Q: The target is NudC domain-containing protein 2 from Trichinella.

Target sequence: MSHFDERSGIIACQTPWGRWWQTLEEVFVEFELQKPVKGKQLFGEITKKTVRFEINGEPLLKGELFNIVHENESTWTVEKNLLCIMLSKAKADSSNCWRSLFADGDFKADEETFDYMERKLVLEKFQKENPGMDFTGSEITGNYHNGGPQLPD

Starting binder: GALRLLYNAPGVQLWEDDDGNVDIIDLDPSRITPSENRPDGDWIALRIPMPEVARAALREAFAAGDPPPLDSFDDLLAYVFSVAREALARAR

Folding the sequences together gives this model.
């Protein structure tokens, strides 16, 4: 199974409320609500360094982000019971792989997930720098999943 | 047995498989702390499908060429793509 086709390109950190993941340029959050809601029921605020989301005045998700984002290029939507947040990273560099969603360490990726996230960002950087090459079908594997090539030694 | 080793260094390896992929292996133990259940350390592989013209260029570059020192995953990946990019450009 390829990790780099559009359906399988996500390496997500799972959380009690959903998941988050990242690309070279963005961080994505999917927050699963208890029931379908309309946008009028949600308050959402994204600043350069913080997010605050509330449903009918009650806290949903609030914190200082791992790193700085462009608030004017960041957005959120809600459809049915899924709140989707897209954060535009201020620094689109493979060295800016977020270990956790928040600066205090909340929603931290475990070691295996973070390693895969880092490798994906490096591949994305090279893909961006080499737009004539096709990385479709590429996979990230390793001994975490008994995948990858069988090493002789 | 369908793998061919193209490059080996203390922190990285490059392999070619019989399905048209190259595998770039990161063997740097400093990236993940080994656990008691994985005493030989962790490794991550990037498997990339490549056309035969690019794979042939990689075999030539590593068999007969003098690649630069390539002892990190990022350096090996960059070199592999530079070789592949040139081979694909020449084949046009």
């Amino acid at each position: 199974m390829s990790h780099f086709d559009e359906r399988s390109g996500i390496i997500a950190c799972q959380t009690p409320w959903g998941r988050w993941w990242q690309t070279l340029e963005e961080v994505f959050v999917e927050f699963e609500l208890q029931k379908p809601v309309k946008g009028k029921q949600l308050f959402g605020e994204i600043t350069k360094k913080t997010v605050r989301f509330e449903i009918n005045g009650e806290p949903l998700l609030k914190g200082e982000l791992f790193n700085i984002v462009h608030e004017n290029e960041s957005t959120w939507t809600v459809e049915k019971n899924l709140l989707c947040i897209m954060l535009s990273k201020a620094k689109a560099d493979s060295s800016n792989c977020w270990r956790s969603l928040f600066a205090d360490g909340d929603f931290k990726a475990d070691e295996e997930t973070f390693d895969y996230m880092e490798r994906k960002l490096v591949l994305e950087k090279f893909q961006k720098e080499n737009p004539g090459m096709d990385f479709t079908g590429s996979e990230i594997t390793g001994n975490y999943h008994n995948g990858g090539p069988q090493l002789p030694d | 047995g369908a793998l061919r080793l193209l490059y080996n260094a203390p922190g990285v390896q490059l392999w070619e498989d019989d399905d048209g992929n190259v595998d770039i292996i990161d063997l740097d133990p400093s990236r993940i702390t080994p656990s008691e259940n994985r005493p030989d350390g962790d490794w991550i592989a990037l498997r990339i499908p490549m056309p035969e013209v690019a794979r042939a260029a990689l075999r030539e570059a590593f068999a007969a060429g003098d690649p630069p020192p390539l002892d990190s995953f990022d350096d090996l990946l960059a070199y592999v793509f530079s070789v592949a990019r040139e081979a694909l450009a020449r084949a046009r």

A: Every structure and binding outcome here is a computer prediction, not a lab measurement.

Q: Does mutating the binder's fourth strand with I44L and A45T undermine what it already does well?

A: Yes, it is predicted to. I44 lay against the target's D115, Y116 and R119, while A45 paired backbones with target T141. The candidate has no reliable docking position, so neither mutation can be singled out.

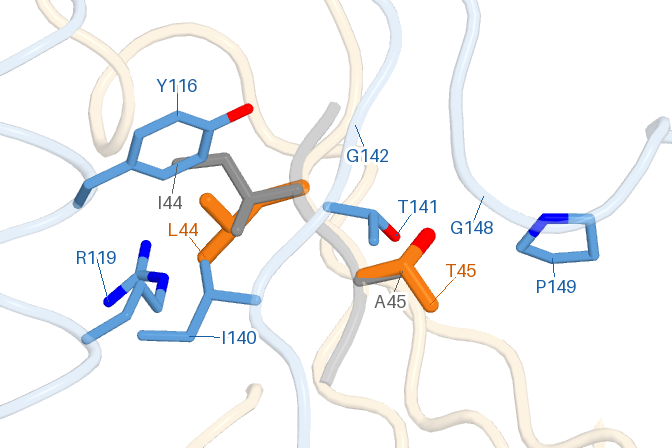
I44L and A45T, laid onto the earlier pose near target Y116, R119 and T141, with old side chains gray, new ones orange and target residues blue. The close-ups each come from a single predicted structure, whose polar contacts are dashed; only those that persist from model to model count as bonds in the text.

Q: Do A45H and, in the second helix, F81Y make this a better binder?

A: No, a worse one in the model, with no dependable pose. F81 sat among the target's F126, M133 and F135. A hydroxyl may suit that greasy patch poorly, or histidine may crowd the strand pairing.

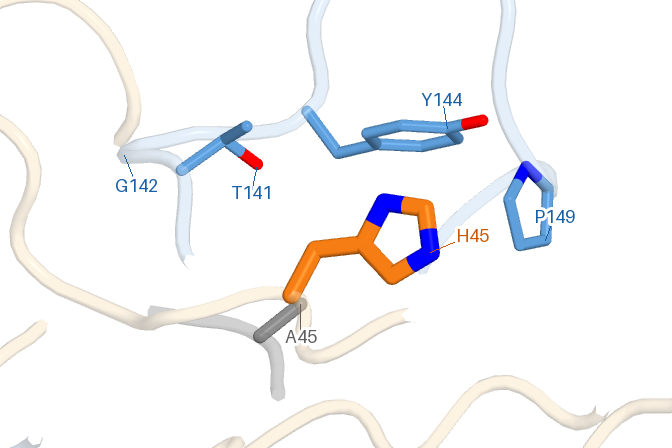
A45H near target T141, G142, Y144 and P149.

Q: Will the target be bound less tightly after the loop mutation R31V and the strand mutation L46N?

A: Yes, less tightly, by prediction, and the placement becomes uncertain. R31 had a salt bridge to target E118, and L46 touched target L123. Polar asparagine is plausibly a poor partner for that leucine.

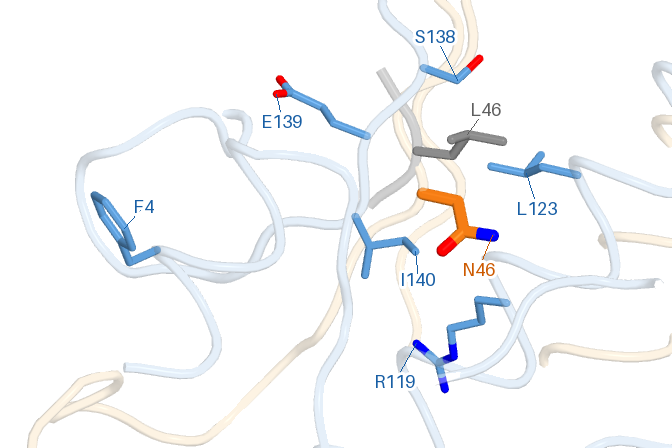
L46N near target R119, L123 and I140.

Q: How do F81R and R85E, both in the second helix, affect the favourability of binding?

A: It is predicted to go down, leaving no trustworthy pose. R85 had hydrogen-bonded to target N130, and F81R puts a charge where a ring met hydrophobic side chains, which is probably costly.

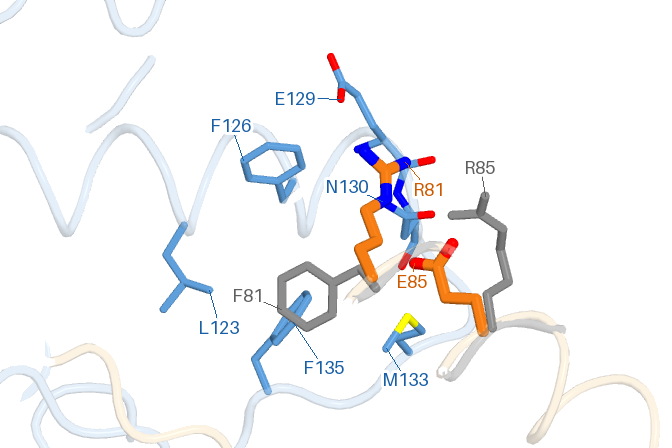
F81R and R85E, laid onto the earlier pose near target F126, N130, M133 and F135.

Q: Does the candidate with L46M and the helix mutation L77A improve on the starting binder?

A: Yes, predicted binding improves, making it the incumbent. Flexible M46 keeps target L123 and also reaches V122 and I140. The smaller A77 still touches target F126, and binder I48 now meets target F135. The surfaces may nest better, though the credit cannot be divided.

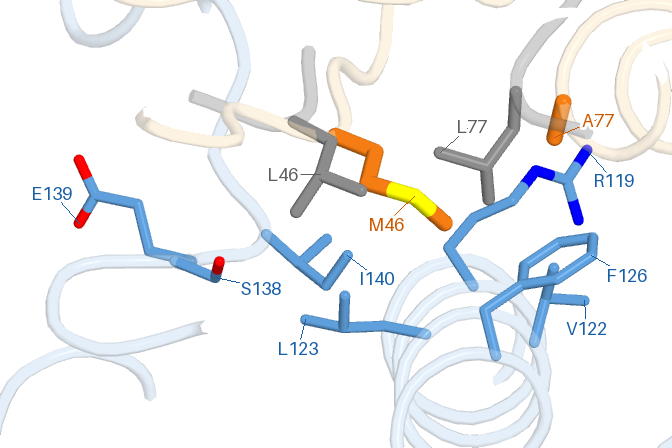
L46M and L77A near target V122, L123, F126 and I140.

Q: Do A2V, near the N-terminus, and R47Y, in the fourth strand, undermine the incumbent?

A: Yes, the model says they do. Position 2 has no lasting target contact either way. Y47 keeps the backbone pairing with target E139 but loses arginine's salt bridge to it, a possible cause. Binder I48 also leaves target F135.

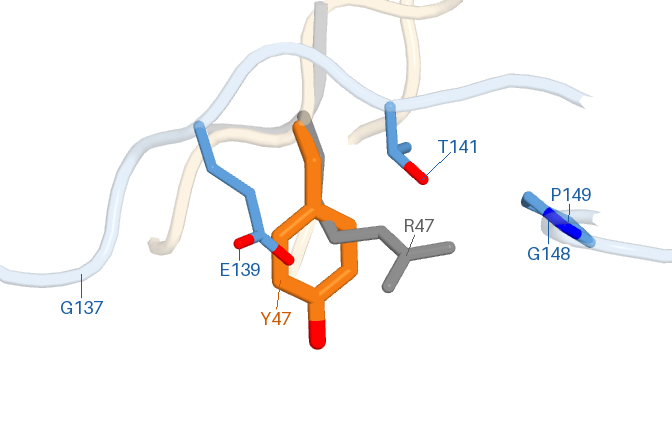
R47Y near target G137, E139 and T141.

Q: Does F81Y alone make a better binder?

A: No, a worse one is predicted, with no convincing pose. The only addition is a hydroxyl, suggesting that the target's F126, M133 and F135 favor a wholly nonpolar ring.

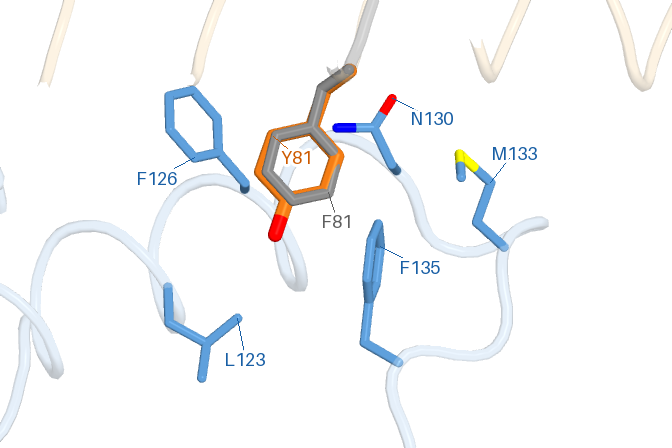
F81Y near target F126, M133 and F135.

Q: Will the target be bound less tightly after R31E and R85E?

A: No, about equally tightly in the model, so the incumbent stays. E31 gives up arginine's salt bridge, by now with target D115, but also escapes the like charge of target R119. E85 trades the hydrogen bond to target N130 for contact with N130 and M133. That tolerance points to F81R as the likelier problem earlier.

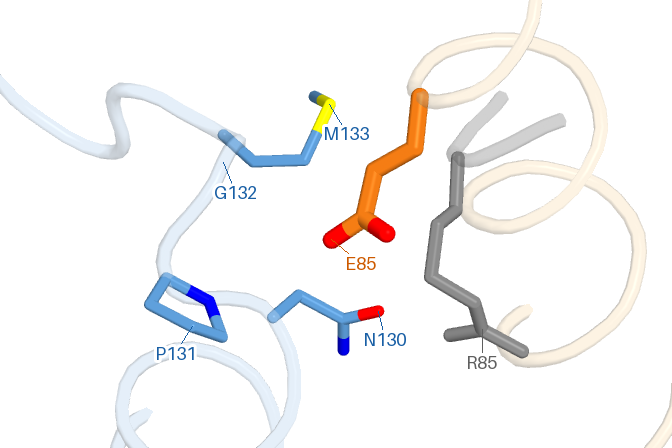
R85E near target N130, G132 and M133.

Q: How is the favourability of binding affected by the loop mutations R31D and T33L?

A: It goes up in the prediction, and both are carried forward. D31 makes no lasting contact, while L33 reaches target E118 and Y144, which threonine did not. The binder shifts, bringing its I32 to target V122 and its M46 to target F126, so the gain may lie in the overall fit.

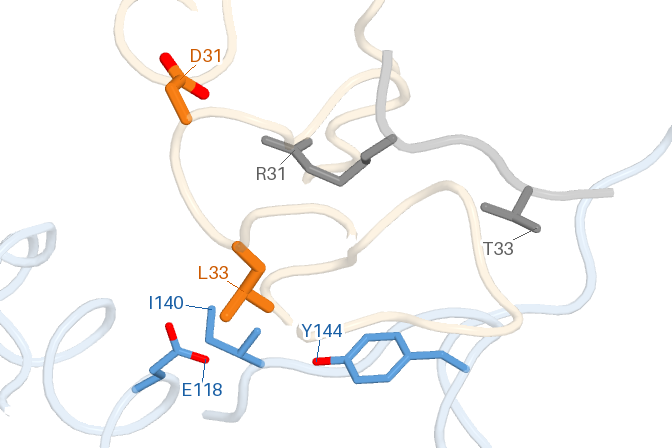
R31D and T33L near target E118, I140 and Y144, with the old binder laid onto the new pose.

Q: Do I32V and L33M, in that same loop, improve on the incumbent?

A: No, predicted binding is on a par, and neither is kept. Both positions lose their target contacts, but the pose shifts and binder D26 regains a salt bridge with target R119, perhaps compensating.

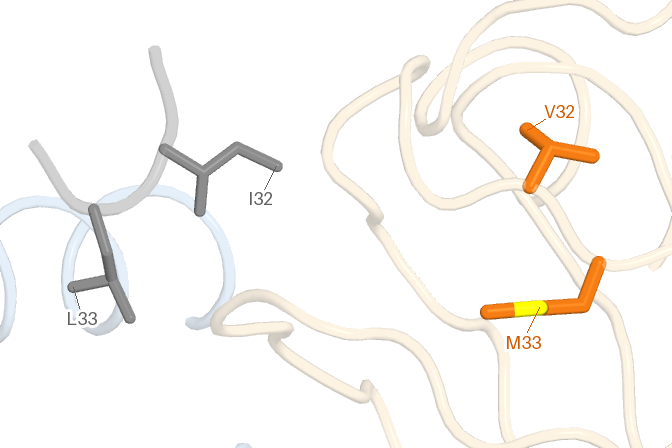
L33M and I32V, with the old binder laid onto the new pose and no target residue close enough to draw.

Q: Do L33Y and R85Y undermine the incumbent?

A: Yes, they are predicted to. Y33 loses leucine's contacts with target E118 and Y144. Y85 keeps target G132 but loses M133 and the hydrogen bond to N130. Other substitutions at both positions were tolerated, so the bulky rings may simply fit poorly.

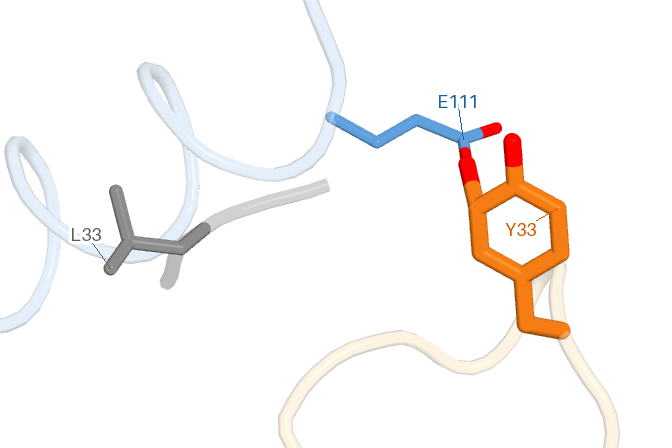
L33Y near target E111, with the old binder laid onto the new pose.

Q: Does A77E, in the second helix, make a better binder?

A: No, a worse one by prediction. Glutamate still touches target F126 but brings a negative charge close to target E129, and repulsion is the likely cost.

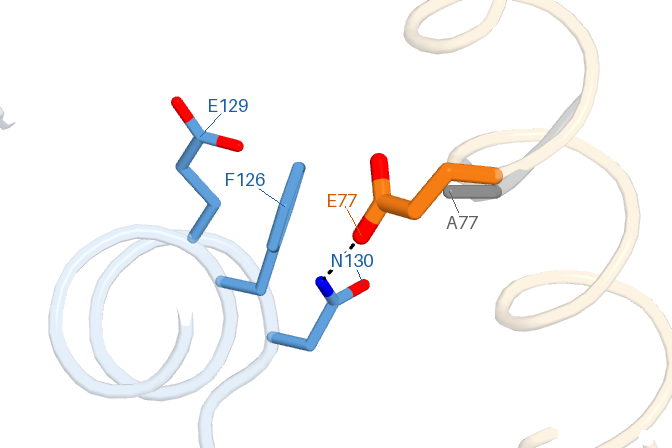
A77E near target F126, E129 and N130.

Q: Will the target be bound less tightly after W15Y, in the second strand, and M46L?

A: No, about equally tightly in the model, and the incumbent stands. Y15 covers target L151 and P152 as tryptophan did. L46 loses target L123 but keeps F126 and I140, so either hydrophobic residue seems workable here.

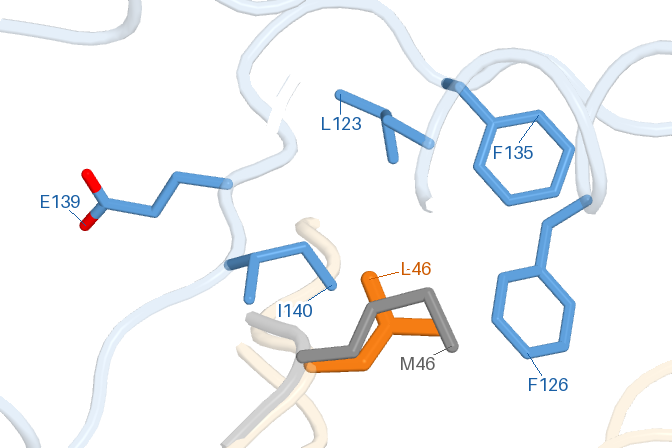
M46L near target L123, F126 and I140.

Q: How do the loop mutation D40L and the strand mutation I44V affect the favourability of binding?

A: It is essentially unaffected in the prediction, so neither is adopted. Position 40 only grazes target Y144 before and after, and valine brushes target I140, T141 and G142 much as isoleucine did.

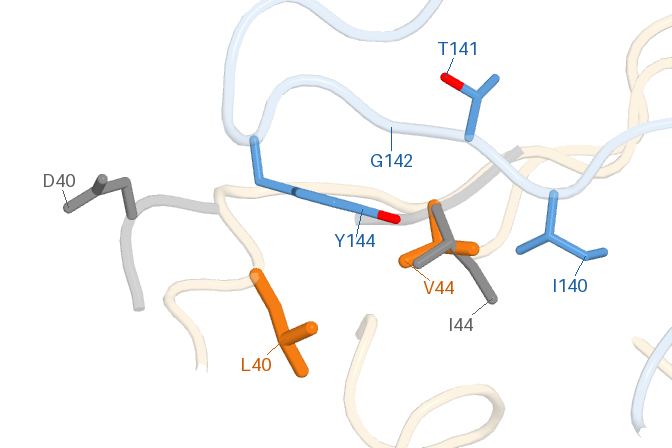
I44V and D40L near target I140, T141, G142 and Y144.

Q: Does D42S, in the loop before the fourth strand, improve on the incumbent?

A: Yes, predicted binding improves, and it becomes the incumbent. Serine gives up aspartate's hydrogen bonds to target N143 and rests against Y144. Binder G41 now bonds to N143, and binder S35 to target E118. A small, neutral residue may let the loop settle better.

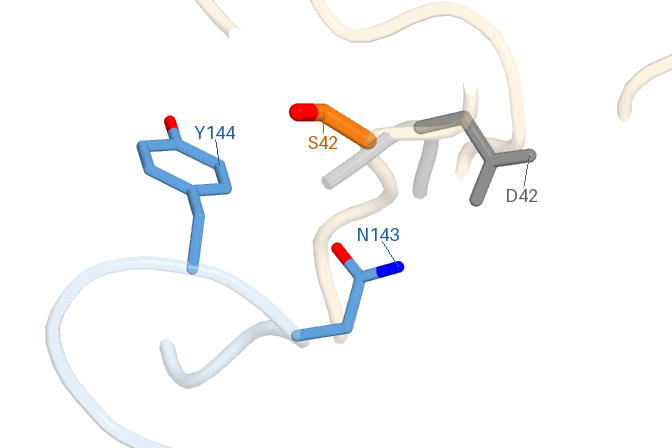
D42S near target N143 and Y144.

Q: Does P34Y, earlier in that loop, undermine the incumbent?

A: No, it is predicted to build on it and is kept. Tyrosine retains proline's contacts with target S95 and E118 and adds backbone-mediated hydrogen bonds with R99 and E118. Binder S35 also bonds to target D115. Replacing proline frees a backbone NH and relaxes the loop, which may help.

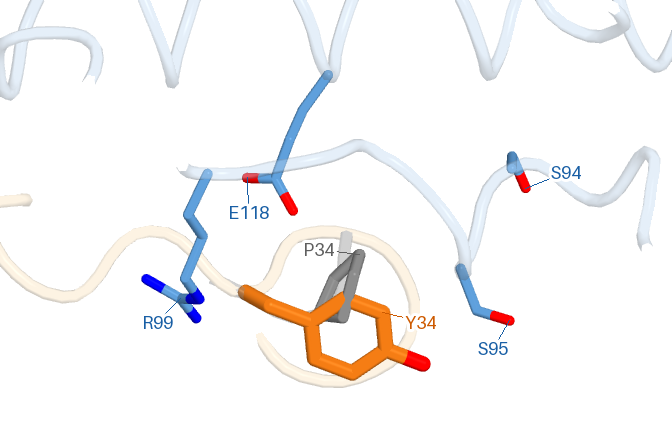
P34Y near target S94, S95, R99 and E118.

Q: Do the strand mutations I25V and I48V make a better binder?

A: No, a worse one in the model. V25 meets target L151 more fully and V48 reaches target F135, so their contacts do not explain the decline. Binder Y34 does lose its bond to target R99.

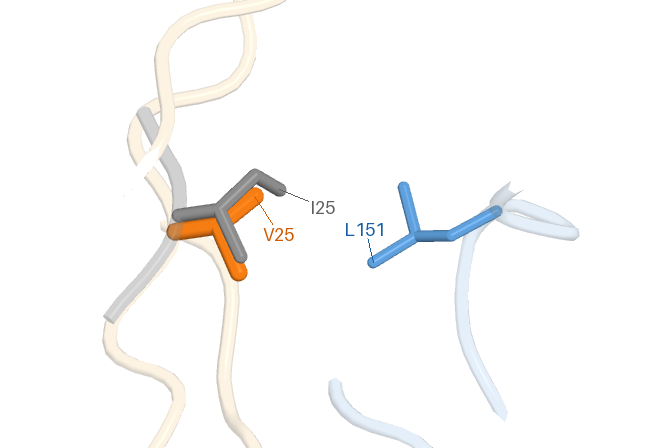
I25V near target L151.

Q: Will the target be bound less tightly after I44L alone?

A: Yes, less tightly, by prediction. Isoleucine touched target I140 and Y144, whereas leucine keeps only I140. Since valine was tolerated, this strand position may prefer a β-branched side chain.

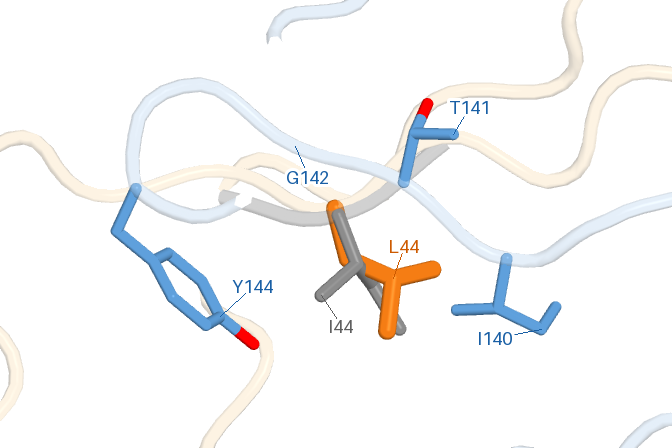
I44L near target I140, T141, G142 and Y144.

Q: Which design is best overall?

A: The one carrying R31D, T33L, P34Y, D42S, L46M and L77A. Its modelled interface is confident, and its predicted binding is far better than the starting binder's.

Final sequence: GALRLLYNAPGVQLWEDDDGNVDIIDLDPSDILYSENRPDGSWIAMRIPMPEVARAALREAFAAGDPPPLDSFDDLAAYVFSVAREALARAR

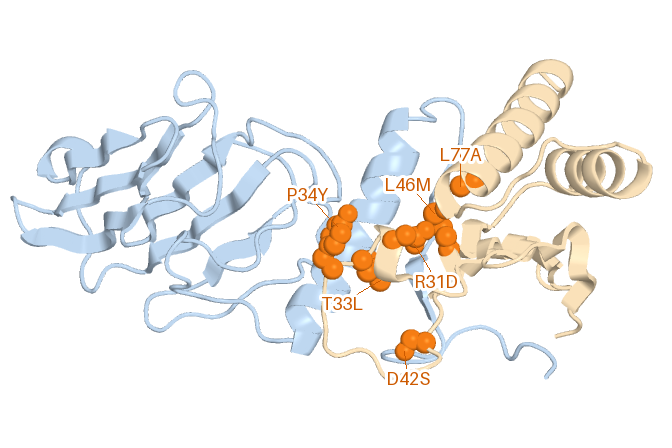
The final complex, with the target pale blue, the binder pale orange and side chains that differ from the start as orange spheres.

Q: What does this target want from a binder?

A: The predictions favor backbone pairing of binder W43, A45 and R47 with the target's N143, T141 and E139. Along that strand, they favor a β-branched residue at 44, methionine or leucine at 46, and probably arginine at 47. Binder W43 and an aromatic residue at 15 cover the target's tail around L151.

On the second helix, they favor phenylalanine at 81 against target F126, M133 and F135, with an uncharged residue such as alanine at 77. In the loop, they favor tyrosine at 34 beside target S95 and E118, and serine at 42 against target Y144.

They disfavor tyrosine at 81, glutamate at 77 and leucine at 44. Arginine at 81, asparagine at 46, larger residues at 45 and tyrosine at 33 or 85 are also suspect, though each appears only alongside another mutation.